The target is a DUF1027 domain-containing protein from the Terrabacteria group.

Target sequence: MEQNNLVFEVDGTIYELVYNFKDAFQKETFEEKLVDVLKNKPYIVGDISHEKLRLTGFILTKDNNNPKNINNLEDYILEYCNFGAPFFVVKKRNS

Starting minibinder sequence: RRRLRRLRRRFLRIQREILRRLPARTRERIGRRIYFNDAGTPEELLLFFFAHYFFDKFAERHGLSEENDDFEPFSDEELARELRELIREALA

Predicted starting complex, target first:
């Protein structure tokens, strides 16, 4: 049976969990932190620090100088997350 | 702390070279062991997921952390060998 954590819905929007390092993802806390400005982002990254979830919105663009380009996620994790901090990546699906 | 970040960047660079030379089916098999879904995921993001996963395993094996960064240096050849072993284990 497929893992039921791969695709899920929040407020009519379908999301896909594409990476889940150290089981960082919990749907309930994601929904709690998912503010309206994040709902228009194609990618949302969550990281855990001191047992608190932080959500950050990312886009996919050809501008490699944009720090919110999902292709620059490595630099974001290295700059803003402790080594080994749990994090996850969800992608907004077009149904 | 700074030493660990530099080592991670070297590891990611070496891993990118190795992973790009693998057959696509092999990369797909590795991906299915590491993350939930690779459909439509940009190649650079997939490579980061692989690199992050394998570096975490590498660091755990060698007791590396931000608080314990007084470790003996690794050569590029040693990093490549360690990575190939981790990939083989992931495919087992």
């Amino acid at each position: 049976m497929e893992q039921n954590n791969l695709v899920f819905e929040v407020d009519g929007t379908i999301y896909e969990l594409v990476y889940n390092f150290k089981d960082a993802f919990q749907k309930e806390t994601f929904e709690e932190k998912l503010v309206d400005v994040l709902k228009n982002k194609p990618y949302i990254v969550g990281d855990i620090s001191h047992e608190k979830l932080r959500l950050t919105g990312f886009i996919l663009t050809k501008d490699n100088n944009n720090p919110k380009n999902i292709n620059n996620l490595e630099d974001y994790i290295l700059e803003y997350c402790n080594f080994g901090a749990p994090f996850f990546v969800v992608k907004k699906r077009n149904s | 702390r700074r030493r660990l970040r530099r080592l991670r960047r070297r590891f990611l660079r070496i891993q990118r070279e190795i992973l790009r030379r693998l057959p696509a089916r092999t990369r797909e098999r590795i991906g299915r062991r590491i993350y939930f879904n690779d459909a439509g995921t940009p190649e650079e993001l997939l490579l980061f997921f692989f690199a992050h996963y394998f570096f975490d395993k590498f660091a755990e094996r060698h007791g590396l952390s931000e608080e314990n960064d007084d470790f003996e240096p690794f050569s590029d050849e040693e990093l490549a060998r360690e990575l190939r072993e981790l990939i083989r284990e992931a495919l087992a």

All structures here are computed rather than measured, as is each verdict on whether a change helps binding, hurts it or leaves it alone.

## Step 1: G40S/F49I

G40S/F49I is predicted to strengthen binding over the starting design and becomes the baseline. In a binder loop, G40 only grazes target Y43 and K91, whereas S40 hydrogen-bonds to K91. In helix 3, F49 lies against target V18, Y19 and V89, and the smaller isoleucine keeps only Y19. Binder R9, P42 and E44 also gain contacts with target L78, Y43 and N71, respectively. The hydrogen bond may help, but neither change is tested alone.

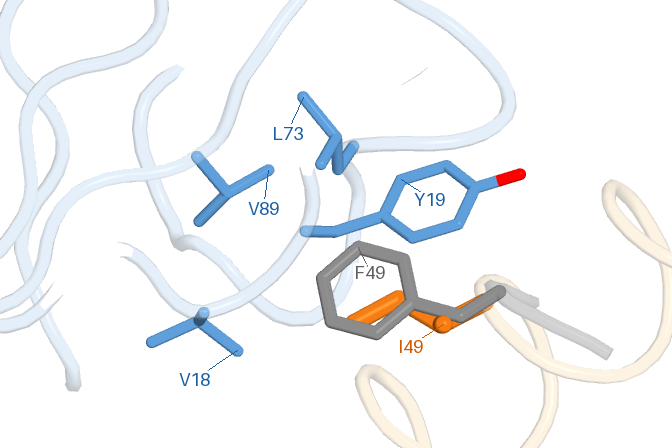
Binder F49I, with the old side chain in gray, the new one in orange, and target V18, Y19, L73 and V89 in blue. In every panel, a dashed line is a polar contact in that particular model; the text goes by what most predictions agree on, which may be fewer bonds.

## Step 2: P42N/H52Q

With P42N/H52Q, computed binding goes down sharply, and the baseline stands. Binder loop residue P42 normally rests on target Y43 and L60, while H52 in helix 3 sits among target Y19, F21 and F87 and hydrogen-bonds to Y19. The variant cannot be placed reliably, so its contacts are unknown. Replacing two rings with flexible polar amides plausibly costs both shape and nonpolar contact.

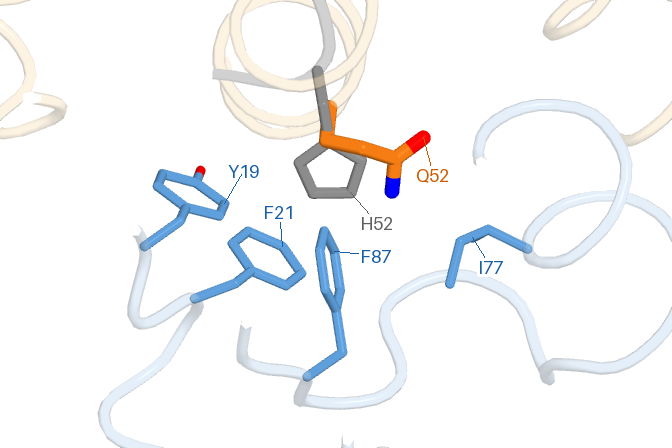
Binder H52Q with target Y19, F21, I77 and F87.

## Step 3: Y35G

Y35G comes out behind in the prediction and is dropped. The binder's loop tyrosine leans on target Q3, which glycine hardly reaches. Lost contact or a looser loop could account for the cost in this baseline.

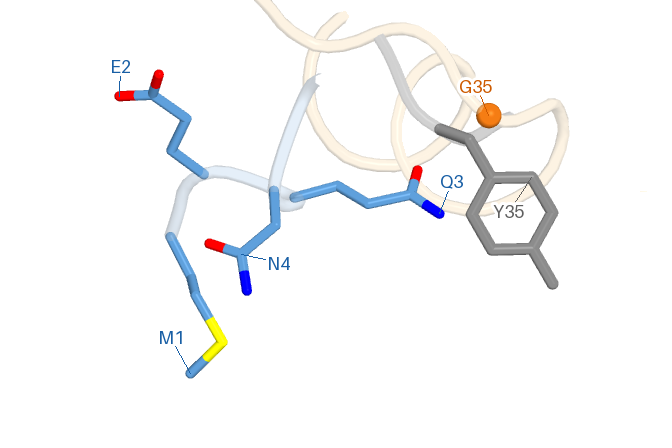
Binder Y35G beside target M1, E2, Q3 and N4.

## Step 4: H52V

H52V underperforms in silico, so the histidine stays. Valine still touches target F21 and F87 but loses both the contact and the hydrogen bond with Y19. A short, branched side chain seems unable to span this aromatic cluster as histidine does.

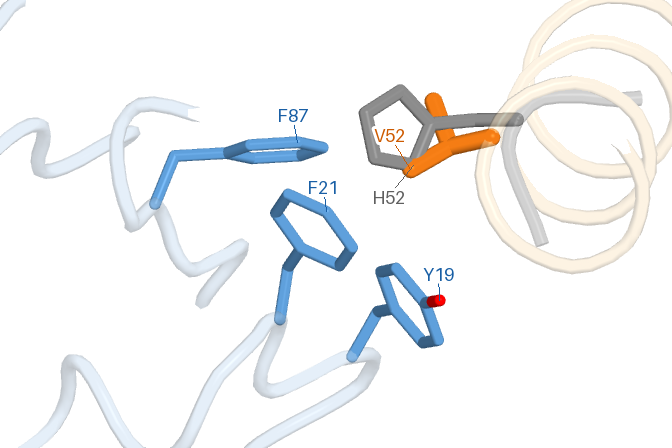
Binder H52V among target Y19, F21 and F87.

## Step 5: P42M/F48M

P42M/F48M is predicted to weaken binding greatly and is set aside. In the baseline, F48 of binder helix 3 nestles against target L73, E74, I77 and F87, and binder P42 meets target Y43 and L60. No dependable bound arrangement emerges for the variant. Methionine is nonpolar too, which suggests that ring shape or rigidity matters at one or both positions.

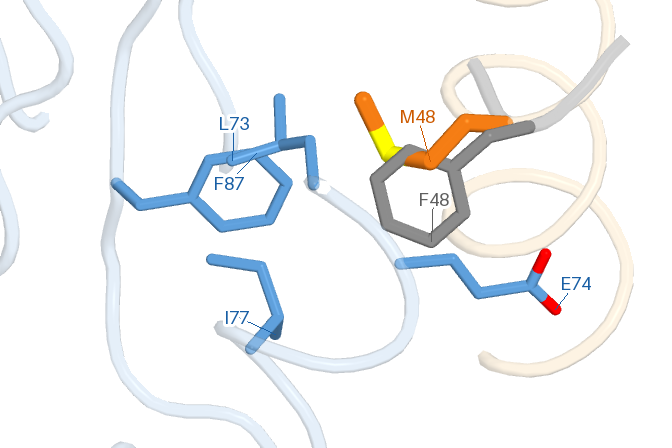
Binder F48M with target L73, E74, I77 and F87.

## Step 6: F48K

F48K falls far behind in the prediction, leaving the baseline unchanged. The variant's position on the target is uncertain, but this time a single change is responsible. Although target E74 is nearby, a charged lysine is probably a poor substitute for a ring that covers the nonpolar L73, I77 and F87.

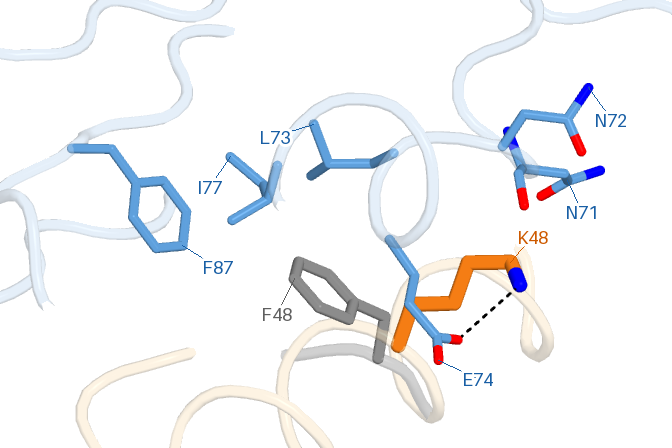
Binder F48K with nearby target residues, including L73, E74, I77 and F87.

## Step 7: R8Q/D38A

Computed binding goes up with R8Q/D38A, and both changes are carried forward. In binder helix 1, Q8 keeps the arginine's contact with target L78 and adds F83. Binder R5 gains contacts with the same pair, plus a hydrogen bond to the backbone of target C81. In the binder loop, D38 brushes target E16, while A38 has no lasting partner. Better seating of helix 1 or relief of repulsion between two acids could each contribute.

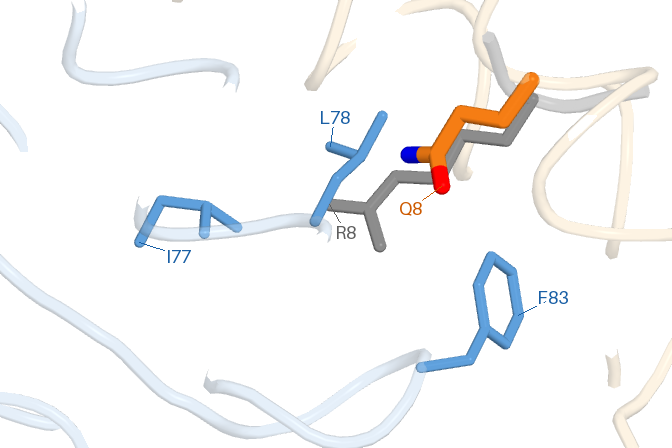
Binder R8Q near target I77, L78 and F83.

## Step 8: R5T

R5T leaves predicted binding about level and is not adopted. In helix 1, the arginine touches target L78 and F83 and hydrogen-bonds to the backbone at L78 and C81. The shorter threonine holds none of these, though binder L45 gains a contact with target Y43. Either that compensates, or the arginine's interactions are worth less than they appear.

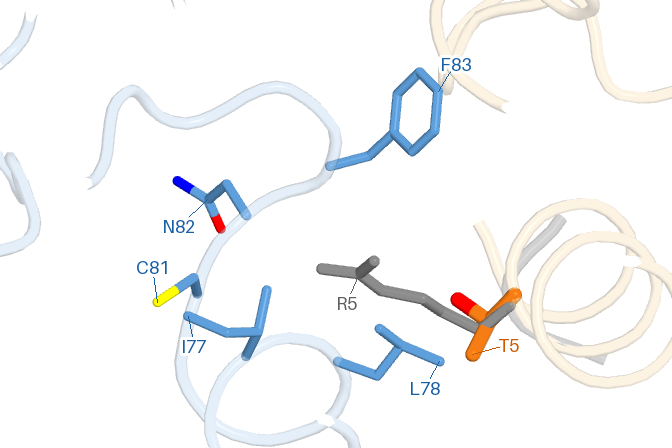
Binder R5T with target I77, L78, C81, N82 and F83.

## Step 9: L12K/F48W

L12K/F48W underperforms the baseline in silico and is discarded. W48 reaches the same target residues as the phenylalanine. In helix 1, L12 touches target E74 and L78, whereas K12 forms a salt bridge with E74 and lets go of L78. Binder Y53 picks up target Y19, but binder R5, Q8 and R9 lose their respective links to target C81, L78 and D75. This step alone cannot divide the cost between the changes.

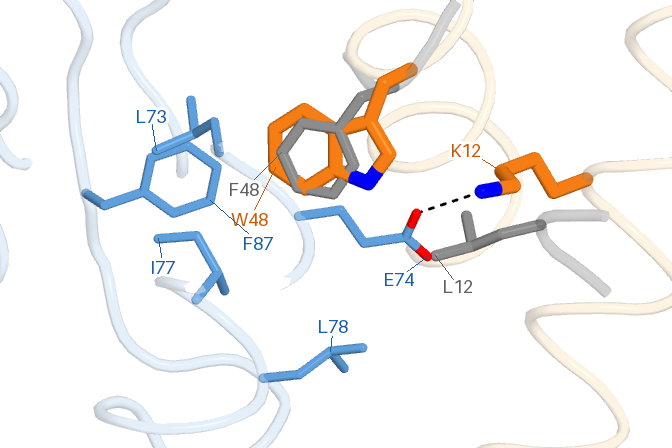
Binder L12K/F48W with target L73, E74, I77, L78 and F87.

## Step 10: L12K

On its own, L12K is predicted to weaken binding, and the leucine is retained. The salt bridge to target E74 forms again, but binder positions 8, 9 and 12 all lose target L78, and binder R9 loses its salt bridge to target D75. The new charge pair apparently does not repay those losses. L12K could therefore explain step 9, leaving the effect of tryptophan unresolved.

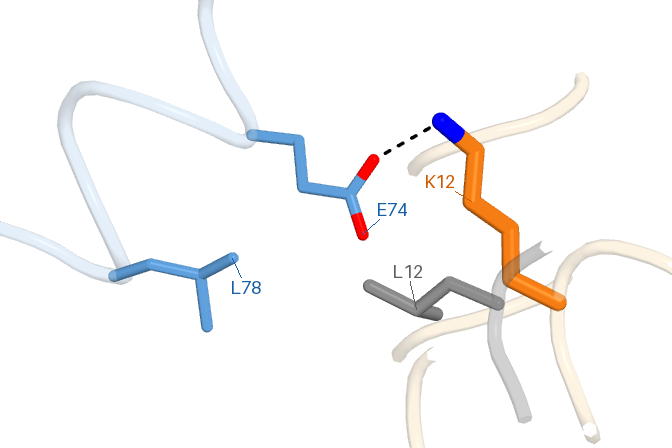
Binder L12K beside target E74 and L78.

## Step 11: L12F

L12F roughly ties with the baseline in the prediction and is not taken up. Phenylalanine contacts target E74 and L78 just as leucine does. Together with step 10, this suggests that nonpolar character matters more here than exact shape.

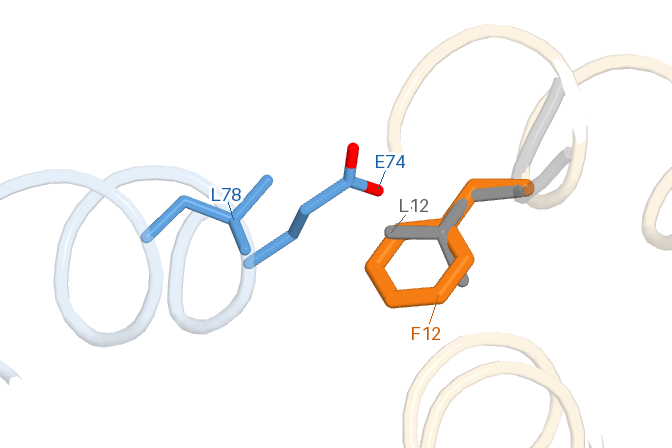
Binder L12F beside target E74 and L78.

## Step 12: L45V/I49W

Computed binding drops steeply with L45V/I49W, so the baseline holds. In binder helix 3, L45 lies against target I70 and L73, and I49 against target Y19. The variant yields no trustworthy complex. Valine may be too short and less suited to a helix, or tryptophan too bulky, but the effects cannot be separated.

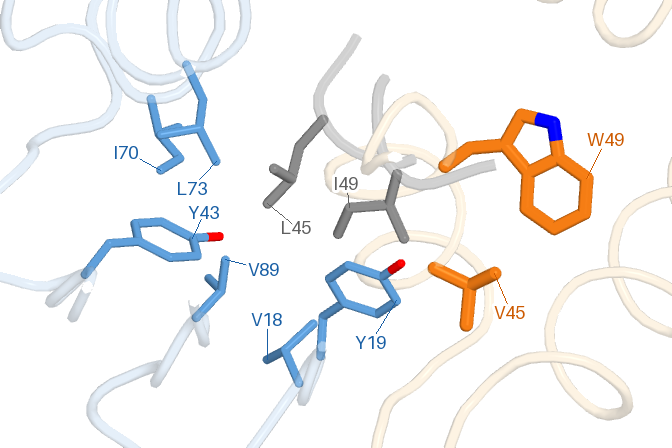
Binder L45V/I49W laid onto the baseline's pose, with target V18, Y19, Y43, I70, L73 and V89.

## Step 13: A59Y

A59Y makes little difference in silico, and the alanine remains. Either side chain at this helix 3 position touches target F83, and binder L45 gains target Y43 in the variant. The large ring finds no additional partner, so it seems tolerated without being useful.

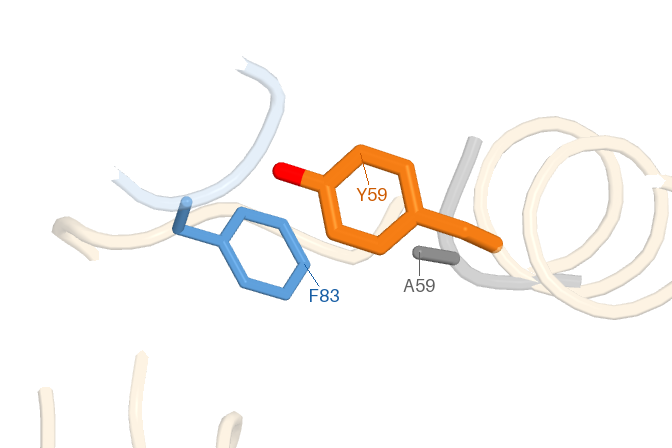
Binder A59Y next to target F83.

## Step 14: F36V

F36V comes out ahead in the prediction and joins the baseline. This binder loop position trades a contact with target V18 for one with Y19, while binder P42 loses target L60. A smaller side chain may fit the loop more easily against the target's strand, though the contacts do not clearly explain the gain.

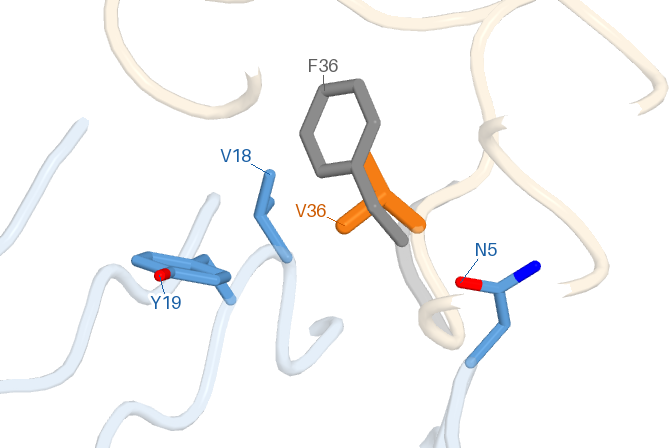
Binder F36V with target N5, V18 and Y19.

## Step 15: Y35G

Applied to the current baseline, Y35G leaves computed binding essentially unchanged and is not kept. The tyrosine here rests on target N4, while glycine only skims N5 and V18. Binder P42 regains target L60, but binder F48 loses target F87, and binder H52 its hydrogen bond to target Y19. The contrast with step 3 suggests that the tyrosine's value depends on its surroundings, which now include binder V36 and A38.

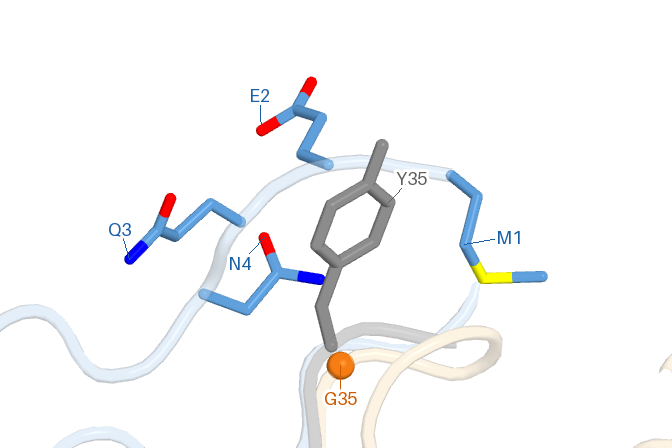
Binder Y35G near target M1, E2, Q3 and N4.

## Step 16: L83G

L83G outperforms the baseline in silico and is kept. This position is in binder helix 4, where neither leucine nor glycine makes sustained contact with the target. Elsewhere, binder P42 recovers target L60, and binder A59 loses target F83. These shifts do not explain the result, and any effect is presumably indirect.

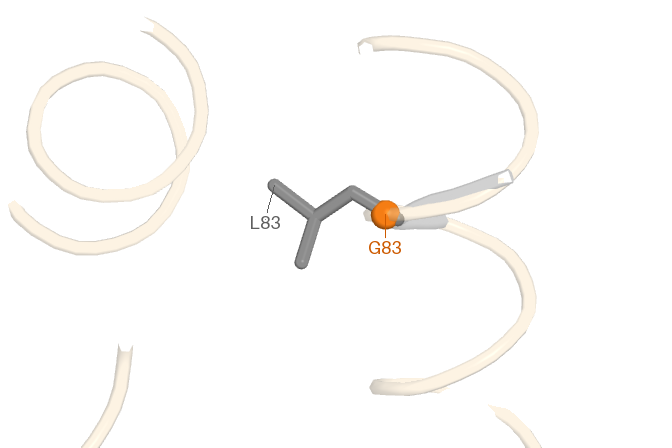
Binder L83G, with no target residue close enough to be drawn.

## The resulting design

The best design overall carries R8Q/F36V/D38A/G40S/F49I/L83G. It comes out far ahead of the start in the prediction, with a confidently modelled interface.

Final sequence: RRRLRRLQRRFLRIQREILRRLPARTRERIGRRIYVNAASTPEELLLFIFAHYFFDKFAERHGLSEENDDFEPFSDEELAREGRELIREALA

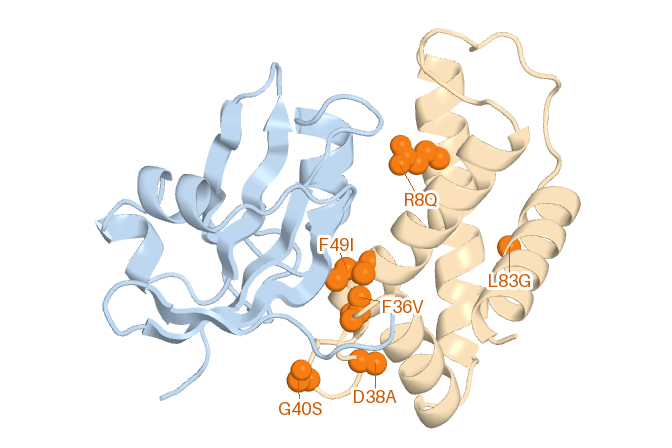
The whole final complex, with the target in pale blue, the binder in pale orange, and side chains that differ from the start as orange spheres.

## What the predictions favor

The predictions favor a mostly nonpolar helix 3 at the center of the interface. Binder F48 supplies an aromatic ring for target L73, I77 and F87, and histidine is preferred to valine at binder position 52, against target F21 and F87. Binder P42, L45 and I49 extend this surface, although their replacements are tested only in pairs.

Along helix 1, the favored design covers target L78 and F83, with Q8 reaching both and a nonpolar residue, leucine or phenylalanine, at position 12. Binder R9 and R16 add salt bridges to the target's acidic stretch of E74, D75 and E79. In the binder loop, the predictions prefer valine to phenylalanine at 36, while A38 and S40 each come from a favorable pair. Positions 5 and 59 tolerate the alternatives tried.

The predictions argue against lysine at binder position 48 or 12, even where it gains a salt bridge, and strongly against the paired changes P42N/H52Q, P42M/F48M and L45V/I49W.